# Substitutions in a minibinder designed against a DUF6876 family protein

The target was a DUF6876 family protein from Bacteroidota.

Target sequence: METTLSPQEIRENLAQFHGTENFYKHPLCNVIWTDGAQYVIDSCNAHWLVSDVSIQCDALKDKSEFIKVQLSCENEKGTLEYTNGNGKLLHVHEYRYTDFPLDVIAFYYTNGTLLLPSEY

Starting binder sequence: MSEKKKFIERAIKEFEELAEKFGSKAALRFVQELKNAEEASFEDIKIFVEHYYAENIRQFEKFLQ

Predicted complex (target, then binder):
């Protein structure tokens, strides 16, 4: 049986993550993530995204206790913006090409943990 | 040299070549973390690195089309 979720179905499932039962550890840096972040990996084939965000947030952790991360995708390009809790830009990364299936997604990072805003 | 160290050294070489060719600063940061990996199990590192690599190759190859 072949299962493929549309972007709409993925967004609907993401909205169901309000807290987490499990934590998952990045094998290479001191970051953990939630069931919601793991769902992004699994549903979007996005180890690349969650790993890139985790590594960058770990590098930025001394500049802000809270980091909001937003990926915006348009015309198969992506912009990953990192801001503090007051909207100050901390870092930007550009993906020259991405096949990420959603046009926007956000993560929060705090206390070594990467999570979805719905889980905050 | 252990199997874990052999895998890590090969992954570093392959990733550096690809990351420089495609100008990916994120992939180069991943490589830096590989150089400093000490605590994770070999199985966890191998599986994660293989997924990360395959996903980056998929996107880099489509970028060139």
């Amino acid at each position: 049986m072949e299962t493929t979720l549309s972007p709409q179905e993925i967004r609907e499932n993401l909205a169901q993550f309000h807290g987490t039962e499990n934590f998952y550890k990045h094998p290479l840096c001191n970051v953990i993530w939630t069931d919601g972040a793991q769902y992004v990996i699994d549903s979007c084939n996005a180890h690349w995204l969650v790993s890139d965000v985790s590594i960058q947030c770990d590098a930025l952790k001394d500049k802000s206790e809270f980091i909001k991360v937003q990926l915006s995708c348009e015309n198969e390009k992506g912009t990953l913006e990192y801001t503090n809790g007051n909207g100050k830009l901390l870092h930007v990364h550009e993906y020259r090409y991405t096949d990420f299936p959603l046009d926007v997604i956000a993560f929060y990072y705090t206390n070594g943990t990467l999570l979805l805003p719905s889980e905050y | 040299m252990s199997e874990k160290k052999k895998f890590i050294e090969r992954a570093i070489k392959e990733f550096e070549e690809l990351a420089e060719k495609f100008g990916s600063k994120a992939a180069l940061r991943f490589v830096q973390e590989l150089k400093n990996a000490e605590e994770a199990s070999f199985e966890d590192i191998k599986i994660f690195v293989e997924h990360y690599y395959a996903e980056n190759i998929r996107q880099f190859e489509k970028f060139l089309q």

All structures and all effects on binding described here were computed predictions rather than measurements.

## The face of helix 3 and its flank in helix 2

The first mutant, E33Y+F48L+E55L+N56M, made the modelled interface far poorer than that of the starting design, and it could not be placed reliably. The binder's Phe48 had lain against target His26, Pro27, Trp33, His47 and Ser51, while its Glu55 had hydrogen-bonded to the backbone of target His47 and Trp48. Leucine cannot accept such bonds, a plausible cost, although the substitutions were not separated.

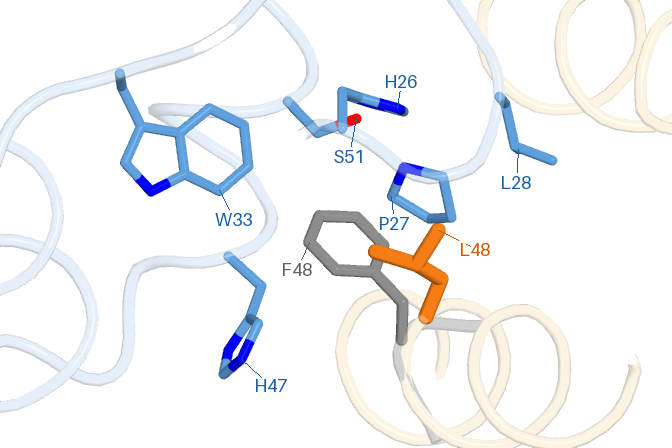
F48L, overlaid on the earlier pose, near target His26, Pro27, Trp33 and His47, with the old side chain gray, the new one orange and target residues blue. The close-ups each come from a single predicted structure, whose polar contacts are dashed; some don't hold up in repeat predictions, and the text doesn't count them.

With E55Y+R58Y+Q59I+K62F, the modelled interface again deteriorated severely, leaving no dependable pose. Besides replacing Glu55, this mutant removed the salt bridge from binder Arg58 to target Asp99 and the hydrogen bonds from binder Gln59 to target Thr98 and Asp99. Aromatic and aliphatic side chains probably could not make up for so much lost polar pairing.

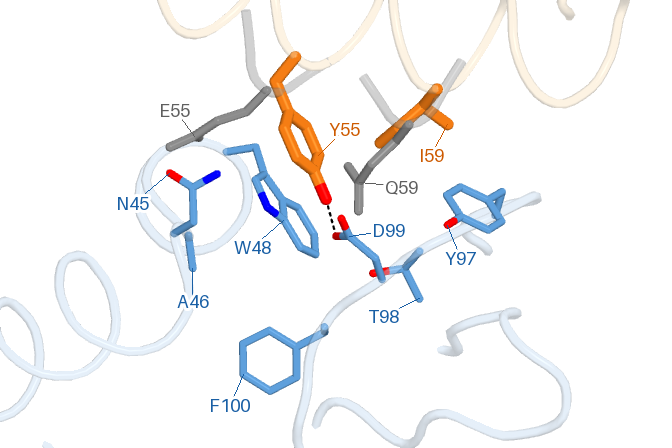
E55Y and Q59I beside target Asn45, Trp48, Thr98 and Asp99.

R29Y+E33D+Q59R+K62Q also brought a large deterioration and an uncertain placement. The binder's Arg29 had hydrogen-bonded to target Gln56, and its Gln59 and Lys62 had rested on target Tyr97. Both helices were thus altered at once, and the contacts did not identify a cause.

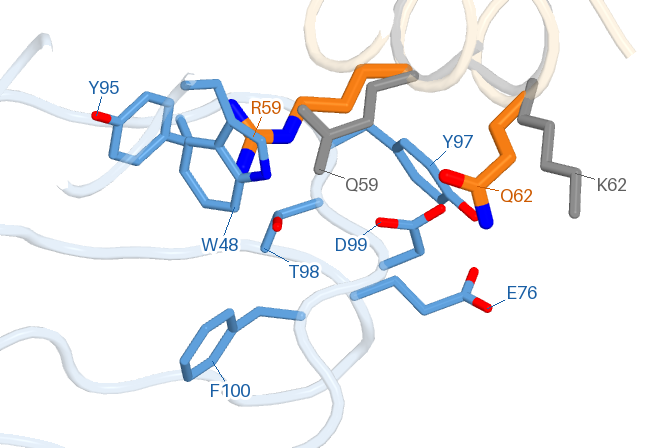
Q59R and K62Q, overlaid on the earlier pose, near target Trp48, Tyr97 and Asp99.

The modelled interface improved with E33R+H51I, which became the current lead. Binder Arg33 kept the glutamate's packing on target Leu28 and Ile55 and added a salt bridge to target Asp58. Arginine seemed well suited to this site, since its aliphatic stem could cover a hydrophobic patch while its tip reached the neighbouring acid. Binder Ile51 lay against target His47, as the histidine had, and binder Arg58 gained a hydrogen bond to the backbone of target Asn45. Neither substitution was tested alone.

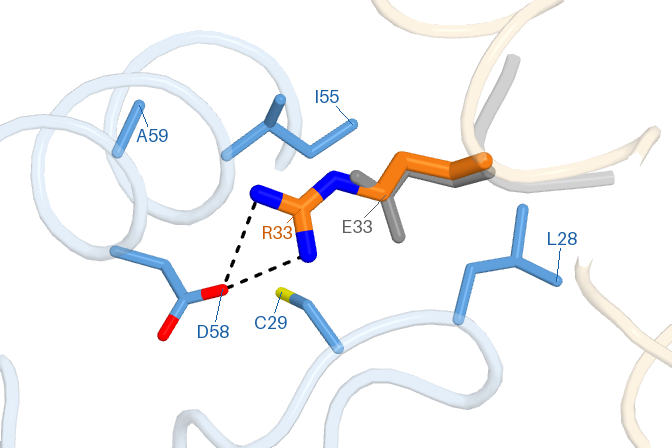
E33R among target Leu28, Ile55 and Asp58.

D44T+Q59F+K62R+F63Y left the modelled interface much worse than in the current lead, with no trustworthy pose. Binder Asp44 had only grazed target Pro27, whereas the other positions faced the target's Arg96–Asp99 loop. The lysine and phenylalanine replacements were conservative, but Phe59 put a rigid ring where a flexible, hydrogen-bonding glutamine had been, which may have fitted the loop poorly.

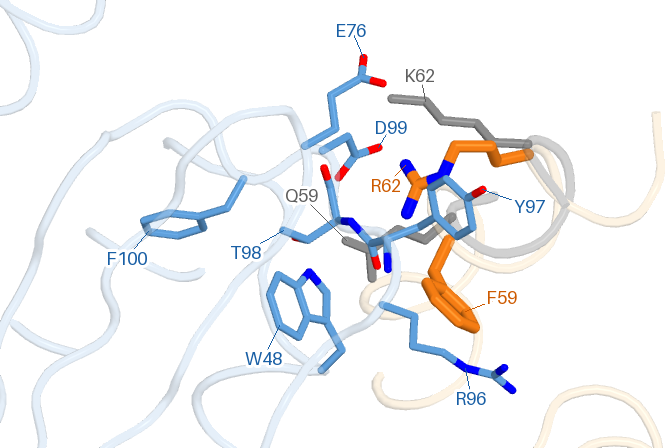
Q59F and K62R, overlaid on the earlier pose, beside target Trp48 and the Arg96–Asp99 loop.

## Helix 2 and the neighbouring contacts

For G23E+R29L, the modelled interface deteriorated. Binder Glu23 formed a salt bridge with target Arg96, but binder Leu29 gave up the arginine's hydrogen bonds to target Gln56 and His91 and only brushed target Ile55 and Gln56. The new ion pair evidently did not suffice. Losing a loop glycine, which can adopt backbone angles unfavourable for other residues, may also have mattered.

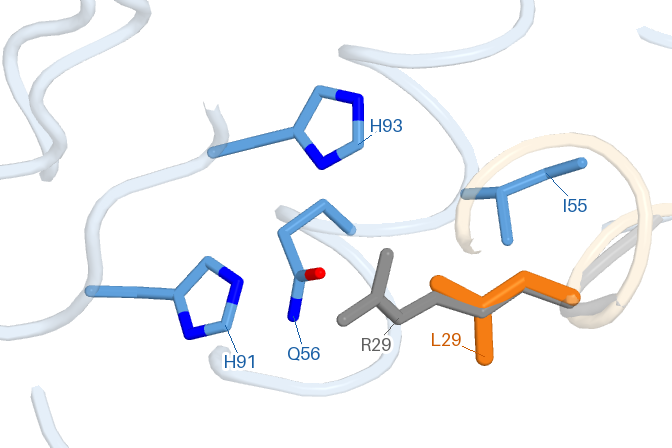
R29L near target Ile55, Gln56 and His91.

A26R+D44N+I51R+N56L caused a steep decline in the modelled interface. Binder Arg26 paired with target Asp52 and lay on target Tyr95, and binder Arg51 still touched target His47. Binder Asn44 remained peripheral, and Leu56 made no lasting contact. Elsewhere, the hydrogen bond from binder Gln59 to target Thr98 disappeared, as did the packing of binder Ile45 on target Leu28. A long side chain in place of the small Ala26 may have shifted the helices, despite its favourable charge.

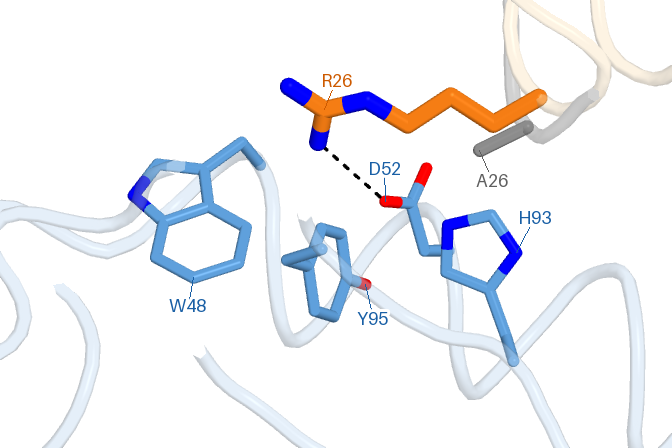
A26R beside target Asp52, His93 and Tyr95.

The modelled interface deteriorated just as markedly in category with K25D+R29L+Q59F+F63L. Binder Asp25 and Leu29 did find packing, on target His93 and on target Ile55 and Gln56, respectively. Binder Phe59, however, touched target Tyr97 and Thr98 while losing the glutamine's hydrogen bonds and its contact with target Trp48 and Asp99. Binder Leu63 no longer reached target Arg96, and binder Arg58 lost its bond to target Asn45. The damage therefore appeared to centre on the end of helix 3.

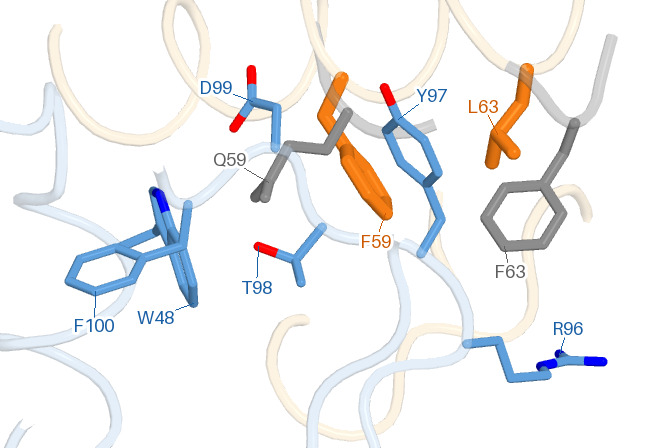
Q59F and F63L against target Trp48, Arg96, Tyr97 and Thr98.

## The His26–His47 site and the Tyr97 loop

A27I+R29L+F48E+Q59M improved the modelled interface, and all four substitutions were carried forward in the current lead. Binder Glu48 hydrogen-bonded to target His26, His47 and Ser51, where phenylalanine had offered only packing, suggesting that this site, lined with hydrogen-bond donors, suited a carboxylate. Binder Met59 lacked the glutamine's hydrogen bonds but lay along target Trp48, Tyr97, Thr98 and Asp99, perhaps because an unbranched chain could follow that surface. Binder Leu29 packed on target Ile55 and Gln56, while Ile27 had no persistent target contact. The credit could not be divided, and R29L had also appeared in two poorer mutants.

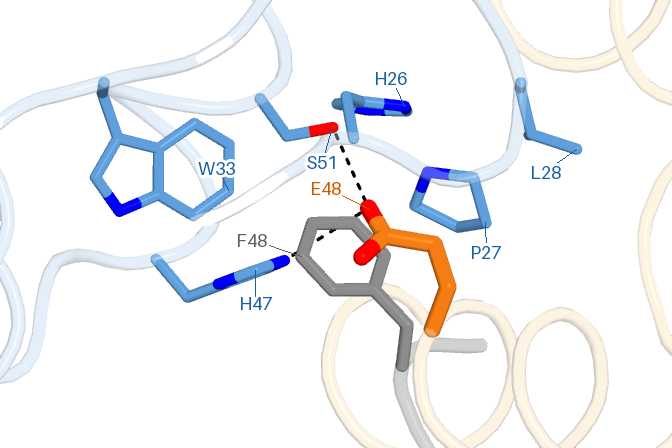
F48E among target His26, Pro27, His47 and Ser51.

Under A40F+R58S, the modelled interface deteriorated sharply and no convincing pose remained. Serine was too short and lacked the charge to reproduce the links from binder Arg58 to target Asn45 and Asp99. Binder Ala40 had lain in a loop just touching target Pro27, so crowding by the phenylalanine was another possibility.

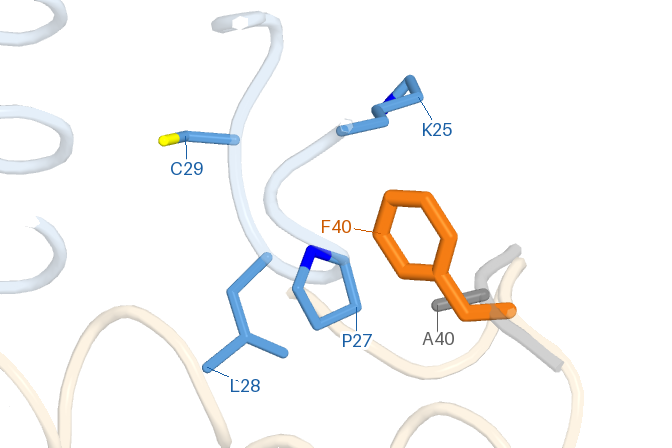
A40F, overlaid on the earlier pose, near target Lys25, Pro27 and Leu28.

F22Y+R58M likewise gave a far poorer modelled interface, with the binder's position unresolved. Binder Phe22, which had rested on target Tyr97, gained only a hydroxyl group. Methionine kept much of the length of binder Arg58 but not its guanidinium group, hinting that the charge and hydrogen bonding mattered more than reach.

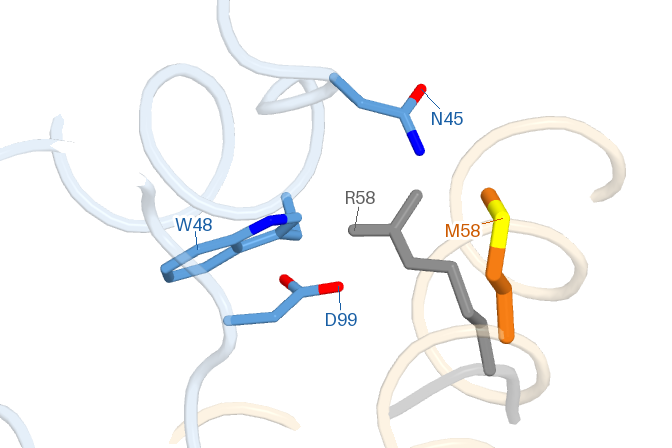
R58M near target Asn45, Trp48 and Asp99.

A large deterioration of the modelled interface followed R33L+M59Q, which also lacked a reliable pose. Leucine at binder position 33 could not bond to target Asp58, and the return to glutamine replaced the methionine lying between target Trp48 and Tyr97. Since Gln59 had been compatible with earlier leads, suspicion fell more on Leu33, although the background had changed.

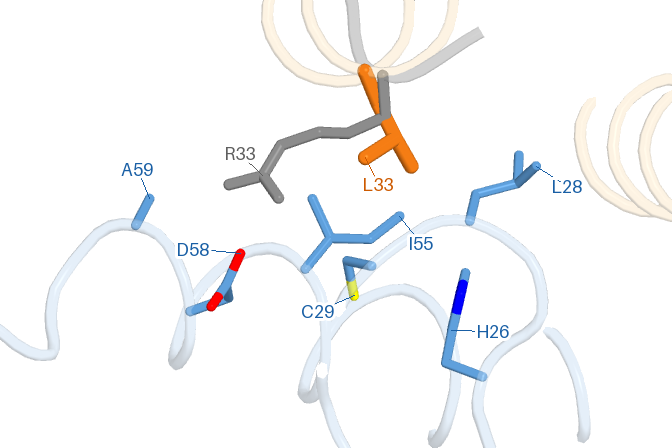
R33L beside target Leu28, Ile55 and Asp58.

## The Asn45–Trp48 segment and the Asp58 edge

G23Q+E55S made the modelled interface much worse. Binder Gln23 found no stable partner. Binder Ser55 still touched target Trp48 but lost the glutamate's hydrogen bonds to the backbone of target His47 and Trp48, and binder Glu48 lost its bond to target His26. Those backbone groups lay at the start of a target helix, where exposed amides commonly favour a carboxylate, and serine was probably too short to cap them.

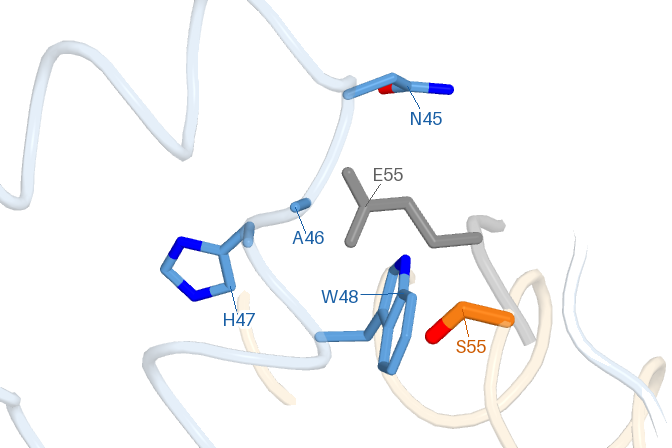
E55S facing target Asn45, Ala46, His47 and Trp48.

With I51L+R58H the modelled interface deteriorated, though less drastically. Binder Leu51 preserved the packing on target His47, but binder His58 scarcely reached target Asp99 and made neither the salt bridge nor the bond to target Asn45. Binder Met59 and Lys62 left target Tyr97, while binder Phe63 moved from target Arg96 towards Glu76, Thr98 and Asp99. This suggested that the arginine had helped hold the end of helix 3 in register.

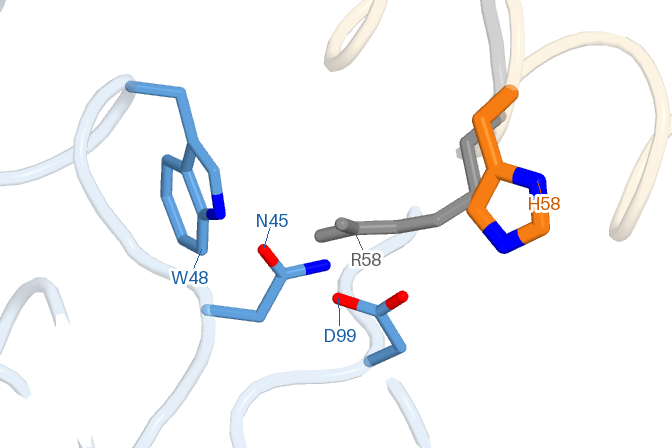
R58H near target Asn45, Trp48 and Asp99.

The modelled interface was essentially unchanged by F22M+R33Y+I45V+F63L, and the current lead was kept. Binder Tyr33 covered target Leu28, Cys29 and Ile55 and hydrogen-bonded to target Asp58 and the backbone of Ala59, apparently standing in for arginine. Its presence in the first mutant had therefore not necessarily been the problem there. On the binder, Met22 made a backbone hydrogen bond to target Arg96, Val45 stayed marginal and Leu63 retained the phenylalanine's partners. Binder Met59 and Lys62 lost their contacts with target Asp99, which may have offset any gain.

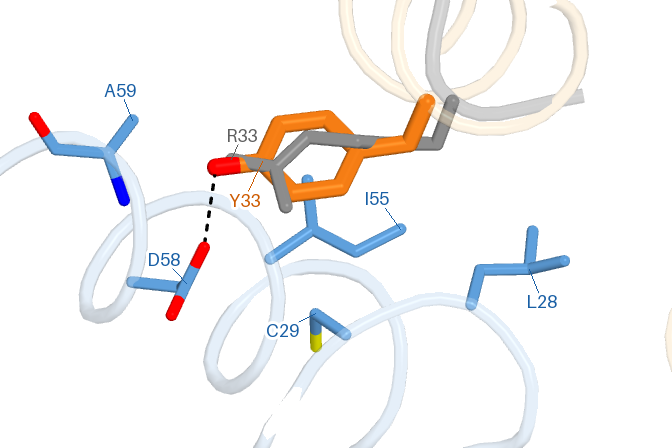
R33Y among target Leu28, Cys29, Ile55, Asp58 and Ala59.

## The contacts around the target's Trp48–Gln56 helix

G23Q+K25N+Y52H+M59K led to a pronounced deterioration of the modelled interface. Binder Gln23 and Asn25 made no sustained contact. Binder Tyr52 had packed on target Trp48, Ser51 and Asp52 and hydrogen-bonded to the last, whereas the smaller histidine bonded only to Ser51. Binder Lys59 kept target Trp48 but let go of the Tyr97–Asp99 stretch, and binder Glu55 lost its hold on target His47. The centre of the interface seemed to have loosened.

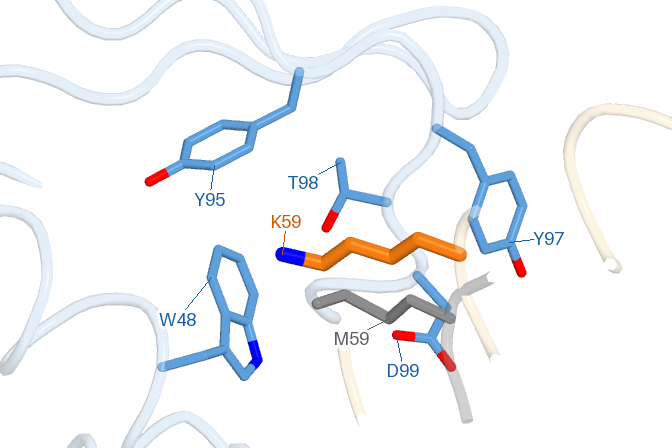
M59K beside target Trp48, Tyr97, Thr98 and Asp99.

For L29A+F30R+I45D+F63K, the modelled interface deteriorated greatly and the pose became uncertain. Binder Leu29 and Phe30 had together covered target Leu28, Ile55 and Gln56, and binder Phe63 had lain on target Arg96 and Tyr97. Shortening one hydrophobic side chain and putting charges in place of the others probably stripped away packing and may have destabilized the binder itself.

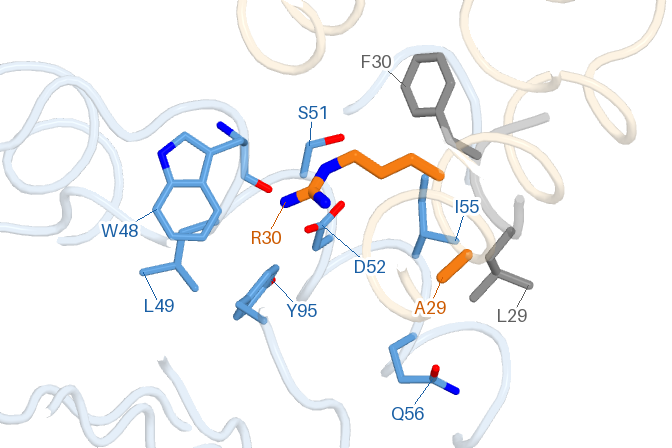
F30R and L29A, overlaid on the earlier pose, near target Asp52, Ile55 and Gln56.

A26G+L29H+I45Y+R58L also produced a much poorer modelled interface without a credible pose. Glycine removed the methyl group that binder Ala26 had set against target Asp52 and His93, and it tends to weaken helices. Binder positions 29 and 45 received rings near target Ile55 and Leu28, respectively. Leucine could not make the polar contacts of binder Arg58, consistent with the other losses at that position.

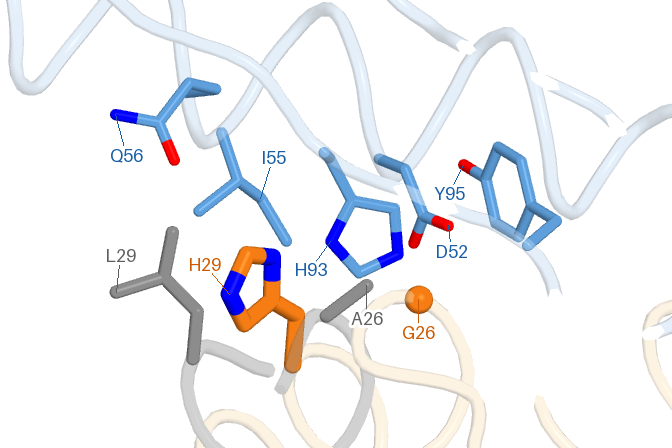
A26G and L29H near target Asp52, Ile55, Gln56 and His93.

## The resulting interface

The best design carried A27I+R29L+E33R+F48E+H51I+Q59M. Its modelled interface was confidently placed and greatly improved over the starting design.

Final binder sequence: MSEKKKFIERAIKEFEELAEKFGSKAILLFVQRLKNAEEASFEDIKIEVEIYYAENIRMFEKFLQ

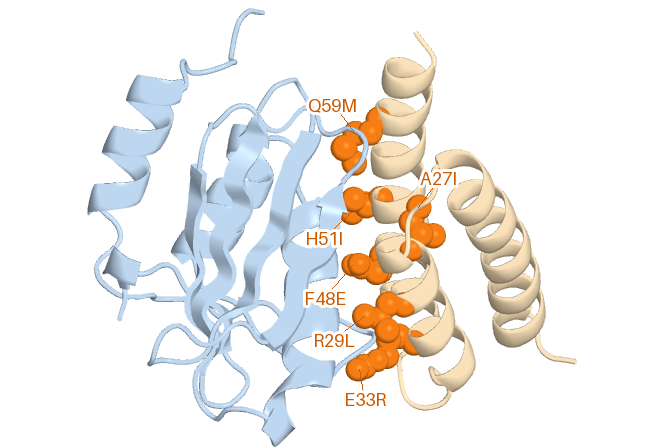
The final complex, with the target pale blue, the binder pale orange and the side chains that differ from the start as orange spheres.

The predictions favoured a binder whose helix 3 carried precisely placed polar side chains. Binder Glu55 bonded to the backbone of target His47 and Trp48, and binder Arg58 linked target Asn45 and Asp99. Every mutant replacing either fared worse, although always alongside other substitutions. Glutamate at binder position 48 appeared to suit target His26, His47 and Ser51, while binder Tyr52 supplied both a ring for target Trp48 and a hydrogen bond to target Asp52.

Around these, the predictions favoured close packing. This meant a flexible methionine at binder position 59, isoleucine at 51 against target His47, and hydrophobic side chains at 22 and 63 beside the target's Tyr97 loop. On helix 2, the best design had a small alanine at 26 and Leu29, Phe30 and Leu34 over the target's Leu28–Ile55 patch. Binder position 33 seemed to need a side chain that could both pack there and donate a hydrogen bond to target Asp58, as arginine and tyrosine did.

The predictions argued against removing the charges at binder positions 55 and 58, placing a ring or a positive charge at 59, and charging the hydrophobic face of helix 2. Replacing binder Gly23 or Ala26 also accompanied poorer modelled interfaces, even when it created a new salt bridge.